# Interface replacements in a minibinder against a C40 family peptidase

The target is a C40 family peptidase from Lactobacillaceae.

Target sequence: MNGQNRYFNHSGNEVVNATFSFNGQDYYADGNGFVSNRADNTVKKIVNVLYSEIGKPYVWGATGPYAFDCSGLVQYAYAQAGVSLPRVTYQQENAGFAVSLSNLKSGDLLFWGARGNSYHVAVYIGNWQMIEAPYPGASVHVASLNGWTPNFAVRVL

Starting binder sequence: DRLRAFLEWVIEVLAQELDDEDIRRFRQQLKWYVLRGSADYIRENNVSPEEAEELAELVRVLLRIIESPGFDDIVRALSRAVRAAVRAAQ

This is the structural model for those sequences.
Amino acid sequence: MNGQNRYFNHSGNEVVNATFSFNGQDYYADGNGFVSNRADNTVKKIVNVLYSEIGKPYVWGATGPYAFDCSGLVQYAYAQAGVSLPRVTYQQENAGFAVSLSNLKSGDLLFWGARGNSYHVAVYIGNWQMIEAPYPGASVHVASLNGWTPNFAVRVL
Amino acid sequence: DRLRAFLEWVIEVLAQELDDEDIRRFRQQLKWYVLRGSADYIRENNVSPEEAEELAELVRVLLRIIESPGFDDIVRALSRAVRAAVRAAQ
Repeated sequence: MNGQNRYFNHSGNEVVNATFSFNGQDYYADGNGFVSNRADNTVKKIVNVLYSEIGKPYVWGATGPYAFDCSGLVQYAYAQAGVSLPRVTYQQENAGFAVSLSNLKSGDLLFWGARGNSYHVAVYIGNWQMIEAPYPGASVHVASLNGWTPNFAVRVL
Repeated sequence: DRLRAFLEWVIEVLAQELDDEDIRRFRQQLKWYVLRGSADYIRENNVSPEEAEELAELVRVLLRIIESPGFDDIVRALSRAVRAAVRAAQ
């Protein structure tokens, strides 16, 4: 049945309770032999953190846990999953590699503004949606990219 | 309430000593608010197409001002004035 993969090494033995690399990516096989991508698991943690912060206020200069600005929210969510990012938006542009807006994946960083001079950042969560800390007077929330399309995107993981 | 929070933020920033990086971040947050805050206002308040066009024109004018070569000097002058007013009130 689809939804869980298994991995067999060159000797034909199923890998369990172990990490392994395949095509330049790291995977984990659990005790039942079910395989998951380690980057995808980290992204799930980041997104779960982002959902838990919905409703908290935007505060300029804030990095959590009680309030956030745009890049502070991104930095906080990634840090909770063990990934260190720079503090400000135009530095976060360099935390990964460029990805097309047609190939976004959950966890991708979305930027508004010119490269090197972005003025807003948010995290893509799938279904053409993002979570962001938008501006003073508003709170962390889910928003559609249909209402506001980013200029470029970066994949950290 | 959102406009009030924005104006309070502007005053709080201007009341600080601002280095070049502070002004850069302030300019960028202003650009974001003008663009995104106005779009959110139109959506949330069911403004007419005519009112939306008028607001869009105002947004374009504000962005030209924010991106003008003299904007940083204006911010510094306003910050000096605000800080002087705060000091005089102490």

All structures and binding outcomes described here are computed, and none is measured.

## Binder helix 2

Trial 1 makes the replacements R25->M + Q28->Y + D40->E, which are predicted to make the binder stick less tightly. In the starting design, binder R25 forms a salt bridge with target D69, while binder Q28 and D40 hydrogen-bond to target N117 and Y135, respectively. Disturbing these polar pairings may be the cost, but the variant cannot be placed reliably on the target. The starting sequence remains the working design.

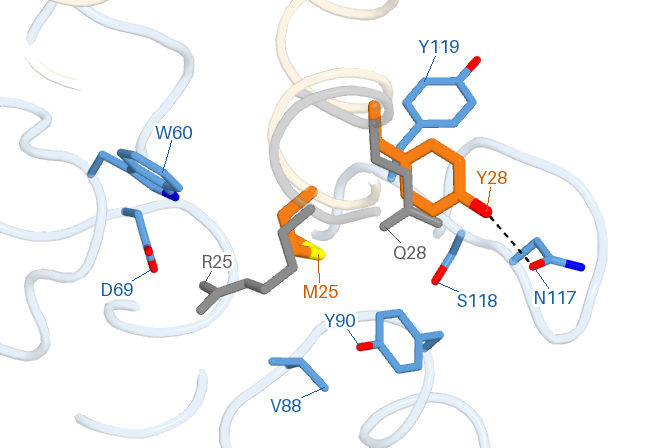
R25->M + Q28->Y near target W60, D69, N117 and Y119, with old side chains in gray, new ones in orange and target residues in blue. Throughout, dashed lines are the polar contacts of just the one model drawn; the text follows the consensus of the predictions, so the two can differ.

In trial 2, once L35->I is in place, the binder is expected to bind about as before. Either side chain rests against target Y119 and W148, so this aromatic patch appears to accept both branching patterns. The working design keeps L35.

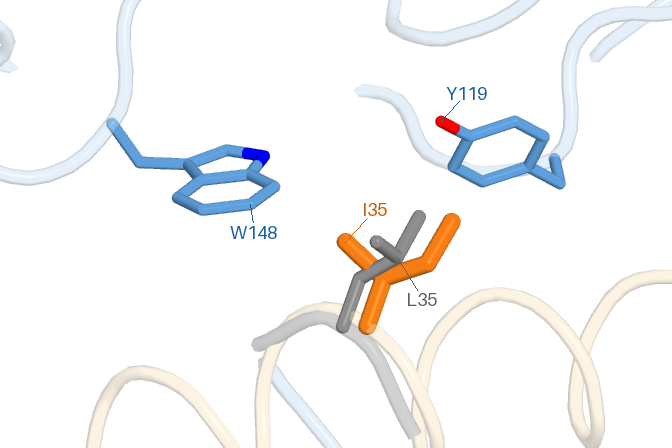
L35->I beside target Y119 and W148.

## The aromatic surfaces around target W60 and H120

Should the binder carry W9->Q, as in trial 3, its predicted affinity rises. Binder W9, on helix 1, lies against target W60 and P136. Glutamine keeps the proline contact and hydrogen-bonds to the backbone of target Y58 and W60. Nearby, binder R2, A5 and F6 gain contact with target G137, P136 and W60, respectively, although helix 2 gives up some interactions, including the hydrogen bond from binder Q29 to target Y58. The slimmer amide probably satisfies backbone groups while letting helix 1 settle against the target. Q9 enters the working design.

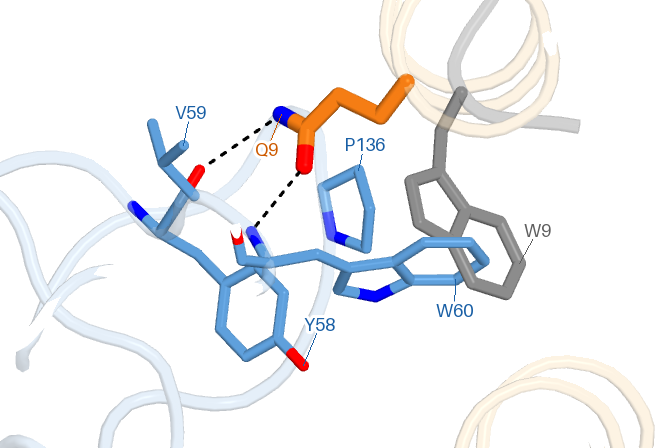
W9->Q with target Y58, V59, W60 and P136.

With W32->G in trial 4, the modelled binder holds the target less firmly. Binder W32, on helix 2, nestles among target W112, Y119, H120 and W148, and hydrogen-bonds to target H120 and the P134 backbone. Glycine only grazes target Y119, and neighboring contacts lapse, including that of binder A39 with target W148. Emptying this aromatic pocket is the likely cause, and W32 stays.

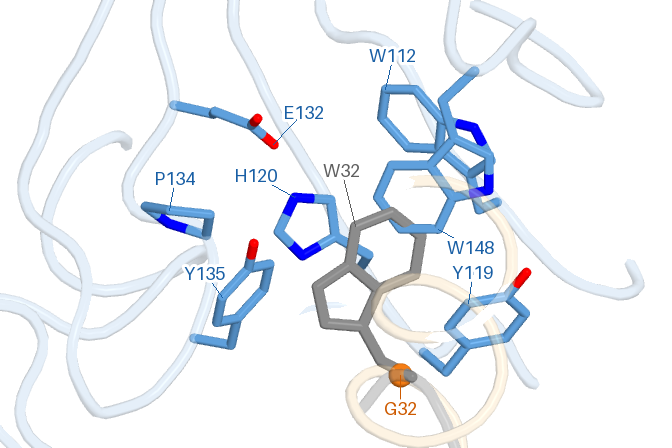
W32->G among target W112, Y119, H120, P134 and W148.

Trial 5 introduces R2->Q + V10->D + Q29->R, and the binder is predicted to stick far less tightly. Beforehand, binder R2 hydrogen-bonds to target Y135, and binder V10 and Q29 both touch target W60. A carboxylate beside that indole could be unfavorable, but no dependable bound arrangement emerges, and the loss cannot be assigned to one replacement. None is kept.

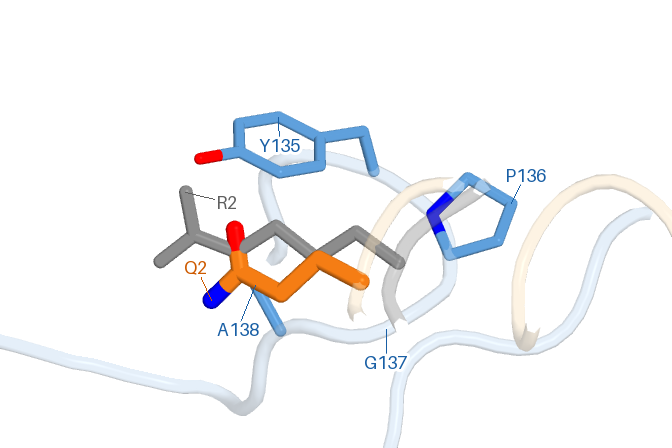
R2->Q near target Y135, P136, G137 and A138.

## The polar patch around target D69 and Y90

In trial 6, once R25->D + Q29->K + V34->F are made on helix 2, computed binding becomes tighter. Binder R25 pairs with target D69 but also sits near the positive target R87. Afterwards, the salt bridge comes from binder K29, which still lies along target W60 as the glutamine does. Moving the positive charge one helical turn plausibly preserves the attraction while easing the repulsion. However, binder D25 is now near the like-charged target D69, binder F34 has no lasting target contact, and no replacement is tested alone here. All three join the working design.

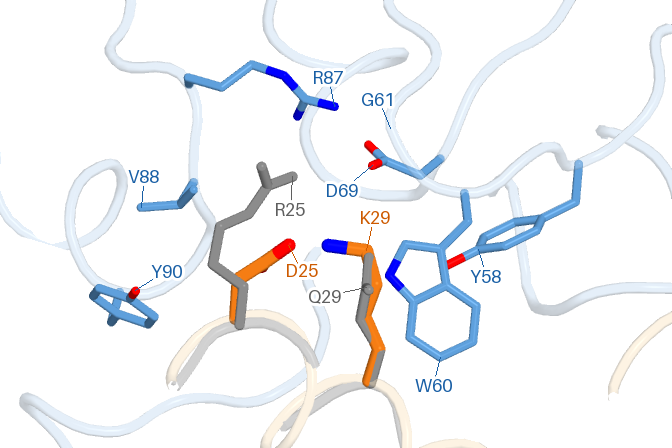
R25->D + Q29->K with target W60, D69, R87, V88 and Y90.

Should the binder carry D25->S + K29->G + L35->V, as in trial 7, its expected affinity falls. Binder S25 removes the charge conflict with target D69 and hydrogen-bonds to target Y90. Binder G29, though, has no salt bridge and scarcely reaches target W60, while binder V35 keeps target W148 but loses Y119. Removal of the lysine is a plausible cause, though it is not isolated. The working design is unchanged.

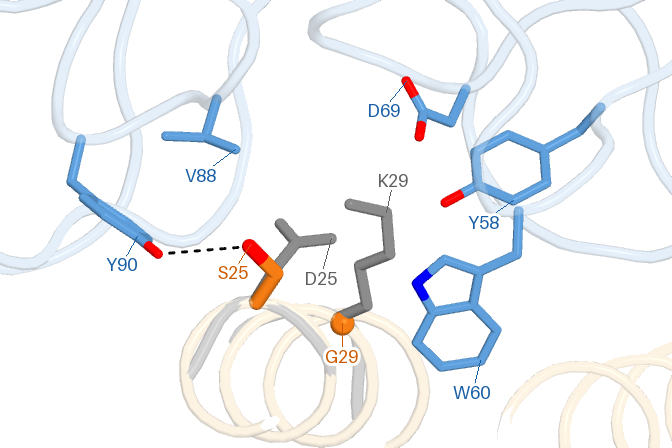
D25->S + K29->G near target W60, D69 and Y90.

With E21->R in trial 8, the binder is predicted to hold the target less firmly. Binder E21 hydrogen-bonds to target Y90, whereas arginine only brushes it, and binder Q28 also loses its contact with that ring. A carboxylate is a good acceptor for a tyrosine hydroxyl, a role that arginine presumably cannot fill. E21 is retained.

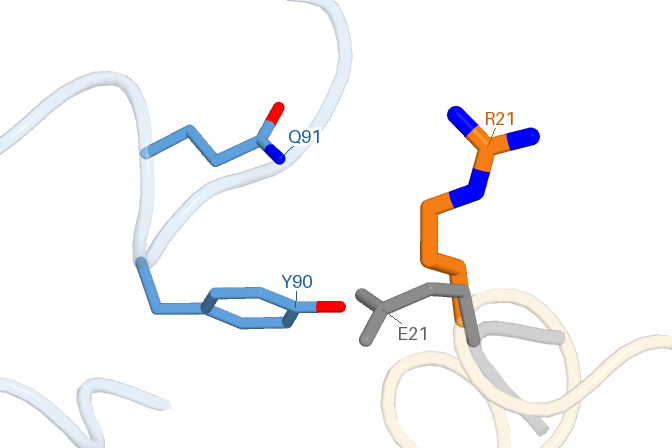
E21->R beside target Y90 and Q91.

## The target's Y135 loop and adjoining surfaces

Trial 9 combines A5->W + F6->M + D40->Y, which makes the modelled binder stick much less tightly. Binder W5 extends the alanine's contact with target P136 to G137, but binder M6 touches only target W60, where phenylalanine also reaches P136. Binder Y40 loses the aspartate's hydrogen bond and packing with target Y135, and binder R2 no longer rests against that ring. A looser grip on this loop may explain the drop, possibly compounded by binder K29 approaching target R87. The set is discarded.

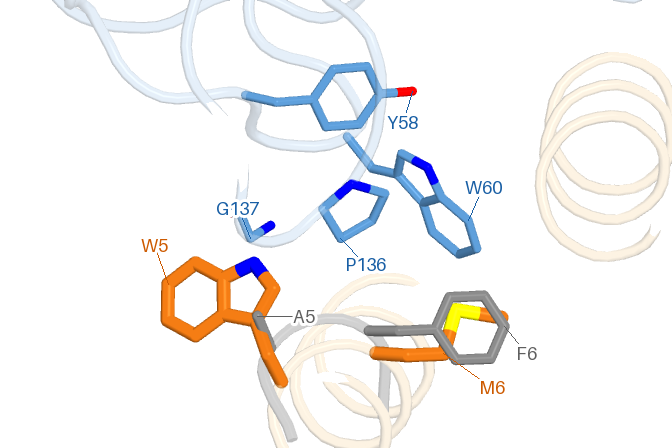
A5->W + F6->M with target Y58, W60, P136 and G137.

In trial 10, once W32->V + Y33->F + L63->M are in place, predicted binding is looser. Binder V32 touches target Y119, H120 and Y135 but lacks the tryptophan's hydrogen bonds and its reach to target W112 and W148. Binder F33 meets target Y135 as the tyrosine does, and binder position 63, on helix 3, has no persistent target contact with either residue. Position 32 is therefore the likeliest source, in keeping with trial 4. Nothing is carried forward.

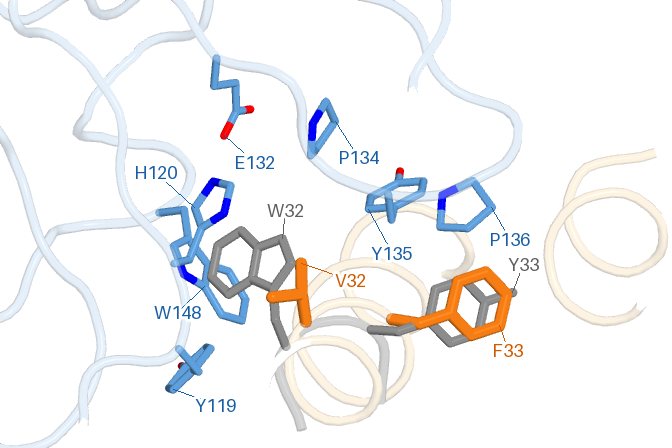
W32->V + Y33->F among target Y119, H120, Y135 and W148.

Should the binder carry A5->L + Q28->M + K29->R, as in trial 11, its computed affinity falls. Binder L5 contacts target G137 instead of P136. Binder M28 still lies against target Y90 and Y119, but lacks the glutamine's hydrogen bonds to the backbone of target N117 and S118. Binder R29 keeps the salt bridge with target D69 and hydrogen-bonds to target Y58, yet comes close to target R87. On helix 1, binder Q9 loses its hydrogen bond to the target Y58 backbone. Any of these changes could contribute, and the working design stands.

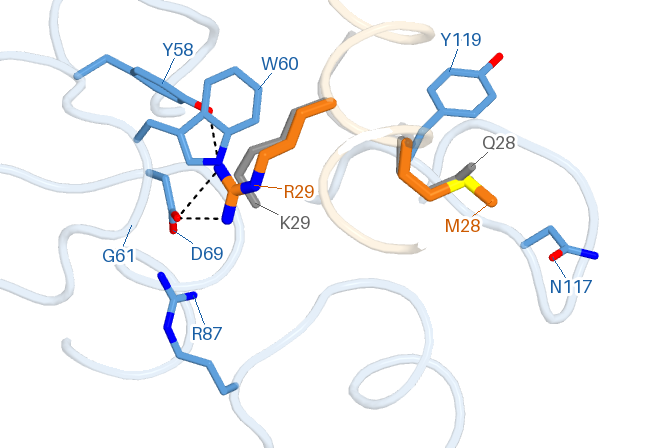
Q28->M + K29->R with target Y58, W60, D69, R87, N117 and Y119.

## The periphery and center of the interface

With D73->E in trial 12, the binder is expected to hold the target about as firmly. Neither acid at this helix 4 position engages the target consistently. Binder Q9 and D25 pick up contacts with target V59 and V88, respectively, without evident benefit. D73 remains.

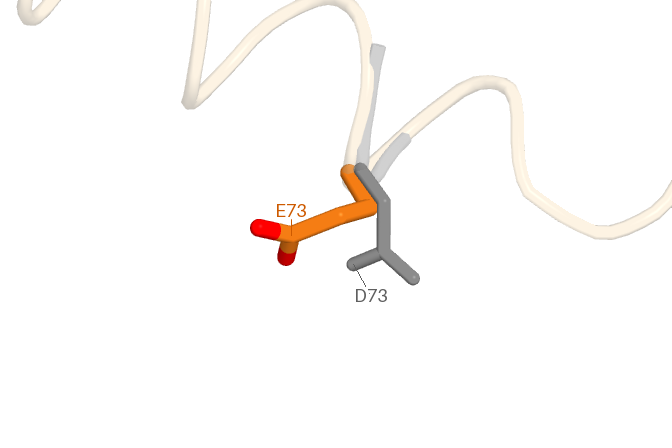
D73->E, with no target residue near enough to be drawn.

Trial 13 makes the single replacement K29->Y, and the binder is predicted to stick far less tightly. Tyrosine lies against target Y58, W60 and P136 but cannot form the lysine's salt bridge with target D69. Binder F6 and V10 also lose contact with target W60, and binder R24 loses its hydrogen bond to target N117. The loss of charge probably matters, and the bulky ring may also disturb the surrounding packing. K29 stays.

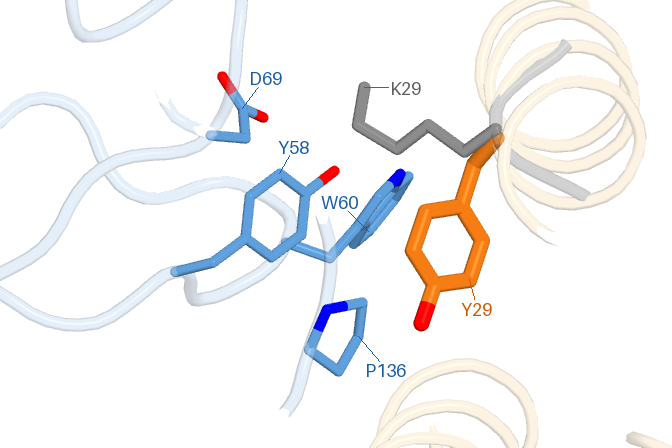
K29->Y with target Y58, W60, D69 and P136.

In trial 14, once A5->Y + W32->H + L35->V are introduced, modelled binding is much as before. Binder H32 no longer reaches target W112 or W148, but keeps the hydrogen bonds to target H120 and the P134 backbone. Glycine and valine both lack these, which suggests that a hydrogen-bonding ring matters more here than size alone. Binder Y5 adds contact with target G137 and binder V35 loses target Y119, so gains and losses may also be cancelling. The replacements are not adopted.

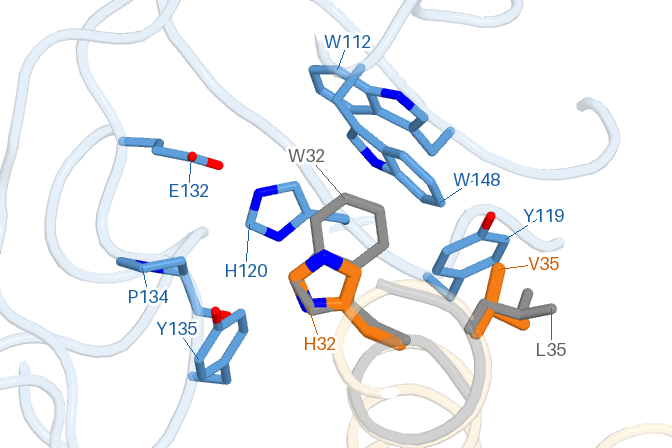
W32->H + L35->V among target W112, Y119, H120, P134 and W148.

Should the current working design carry L35->I, as in trial 15, its predicted affinity holds about steady. As in trial 2, isoleucine preserves the leucine's contacts with target Y119 and W148. An added contact between binder D25 and target V88 makes no clear difference, and L35 is kept.

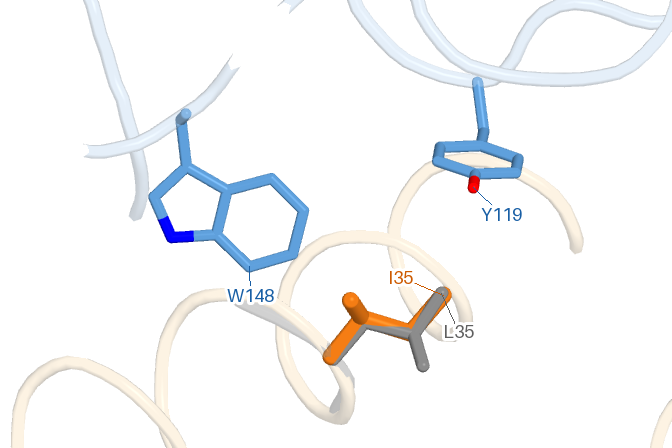
L35->I next to target Y119 and W148.

## The complete interface

The best design overall carries W9->Q + R25->D + Q29->K + V34->F. It has a confidently modelled interface and is predicted to bind far more tightly than the starting design.

Final binder sequence: DRLRAFLEQVIEVLAQELDDEDIRDFRQKLKWYFLRGSADYIRENNVSPEEAEELAELVRVLLRIIESPGFDDIVRALSRAVRAAVRAAQ

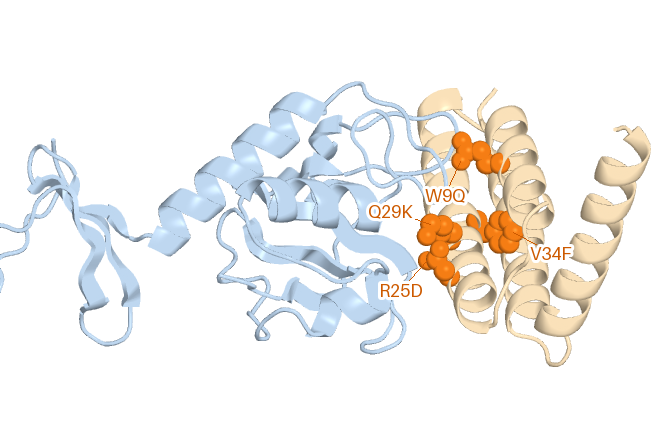
The whole final complex, with the target in pale blue, the binder in pale orange and side chains that differ from the start as orange spheres.

On binder helix 2, the predictions favor a lysine at position 29 that lies along target W60 and pairs with target D69. They also favor a hydrogen-bonding ring at binder position 32, facing target H120 and P134; tryptophan serves, and histidine is tolerated in one combination. Binder position 21 does better with glutamate than arginine beside target Y90, and binder position 35 accepts leucine or isoleucine. On helix 1, glutamine is preferred to tryptophan at position 9, where it reaches the backbone of target Y58 and W60. The hydrogen bonds of binder R2, Q28 and D40, and the nonpolar contacts of binder F6 and V10, also appear worth preserving, although that evidence comes only from combined replacements.

The predictions disfavor glycine at binder position 32, tyrosine at 29 and charge reversal at 21. More tentatively, they argue against valine at 32 and against placing positive charge close to target R87.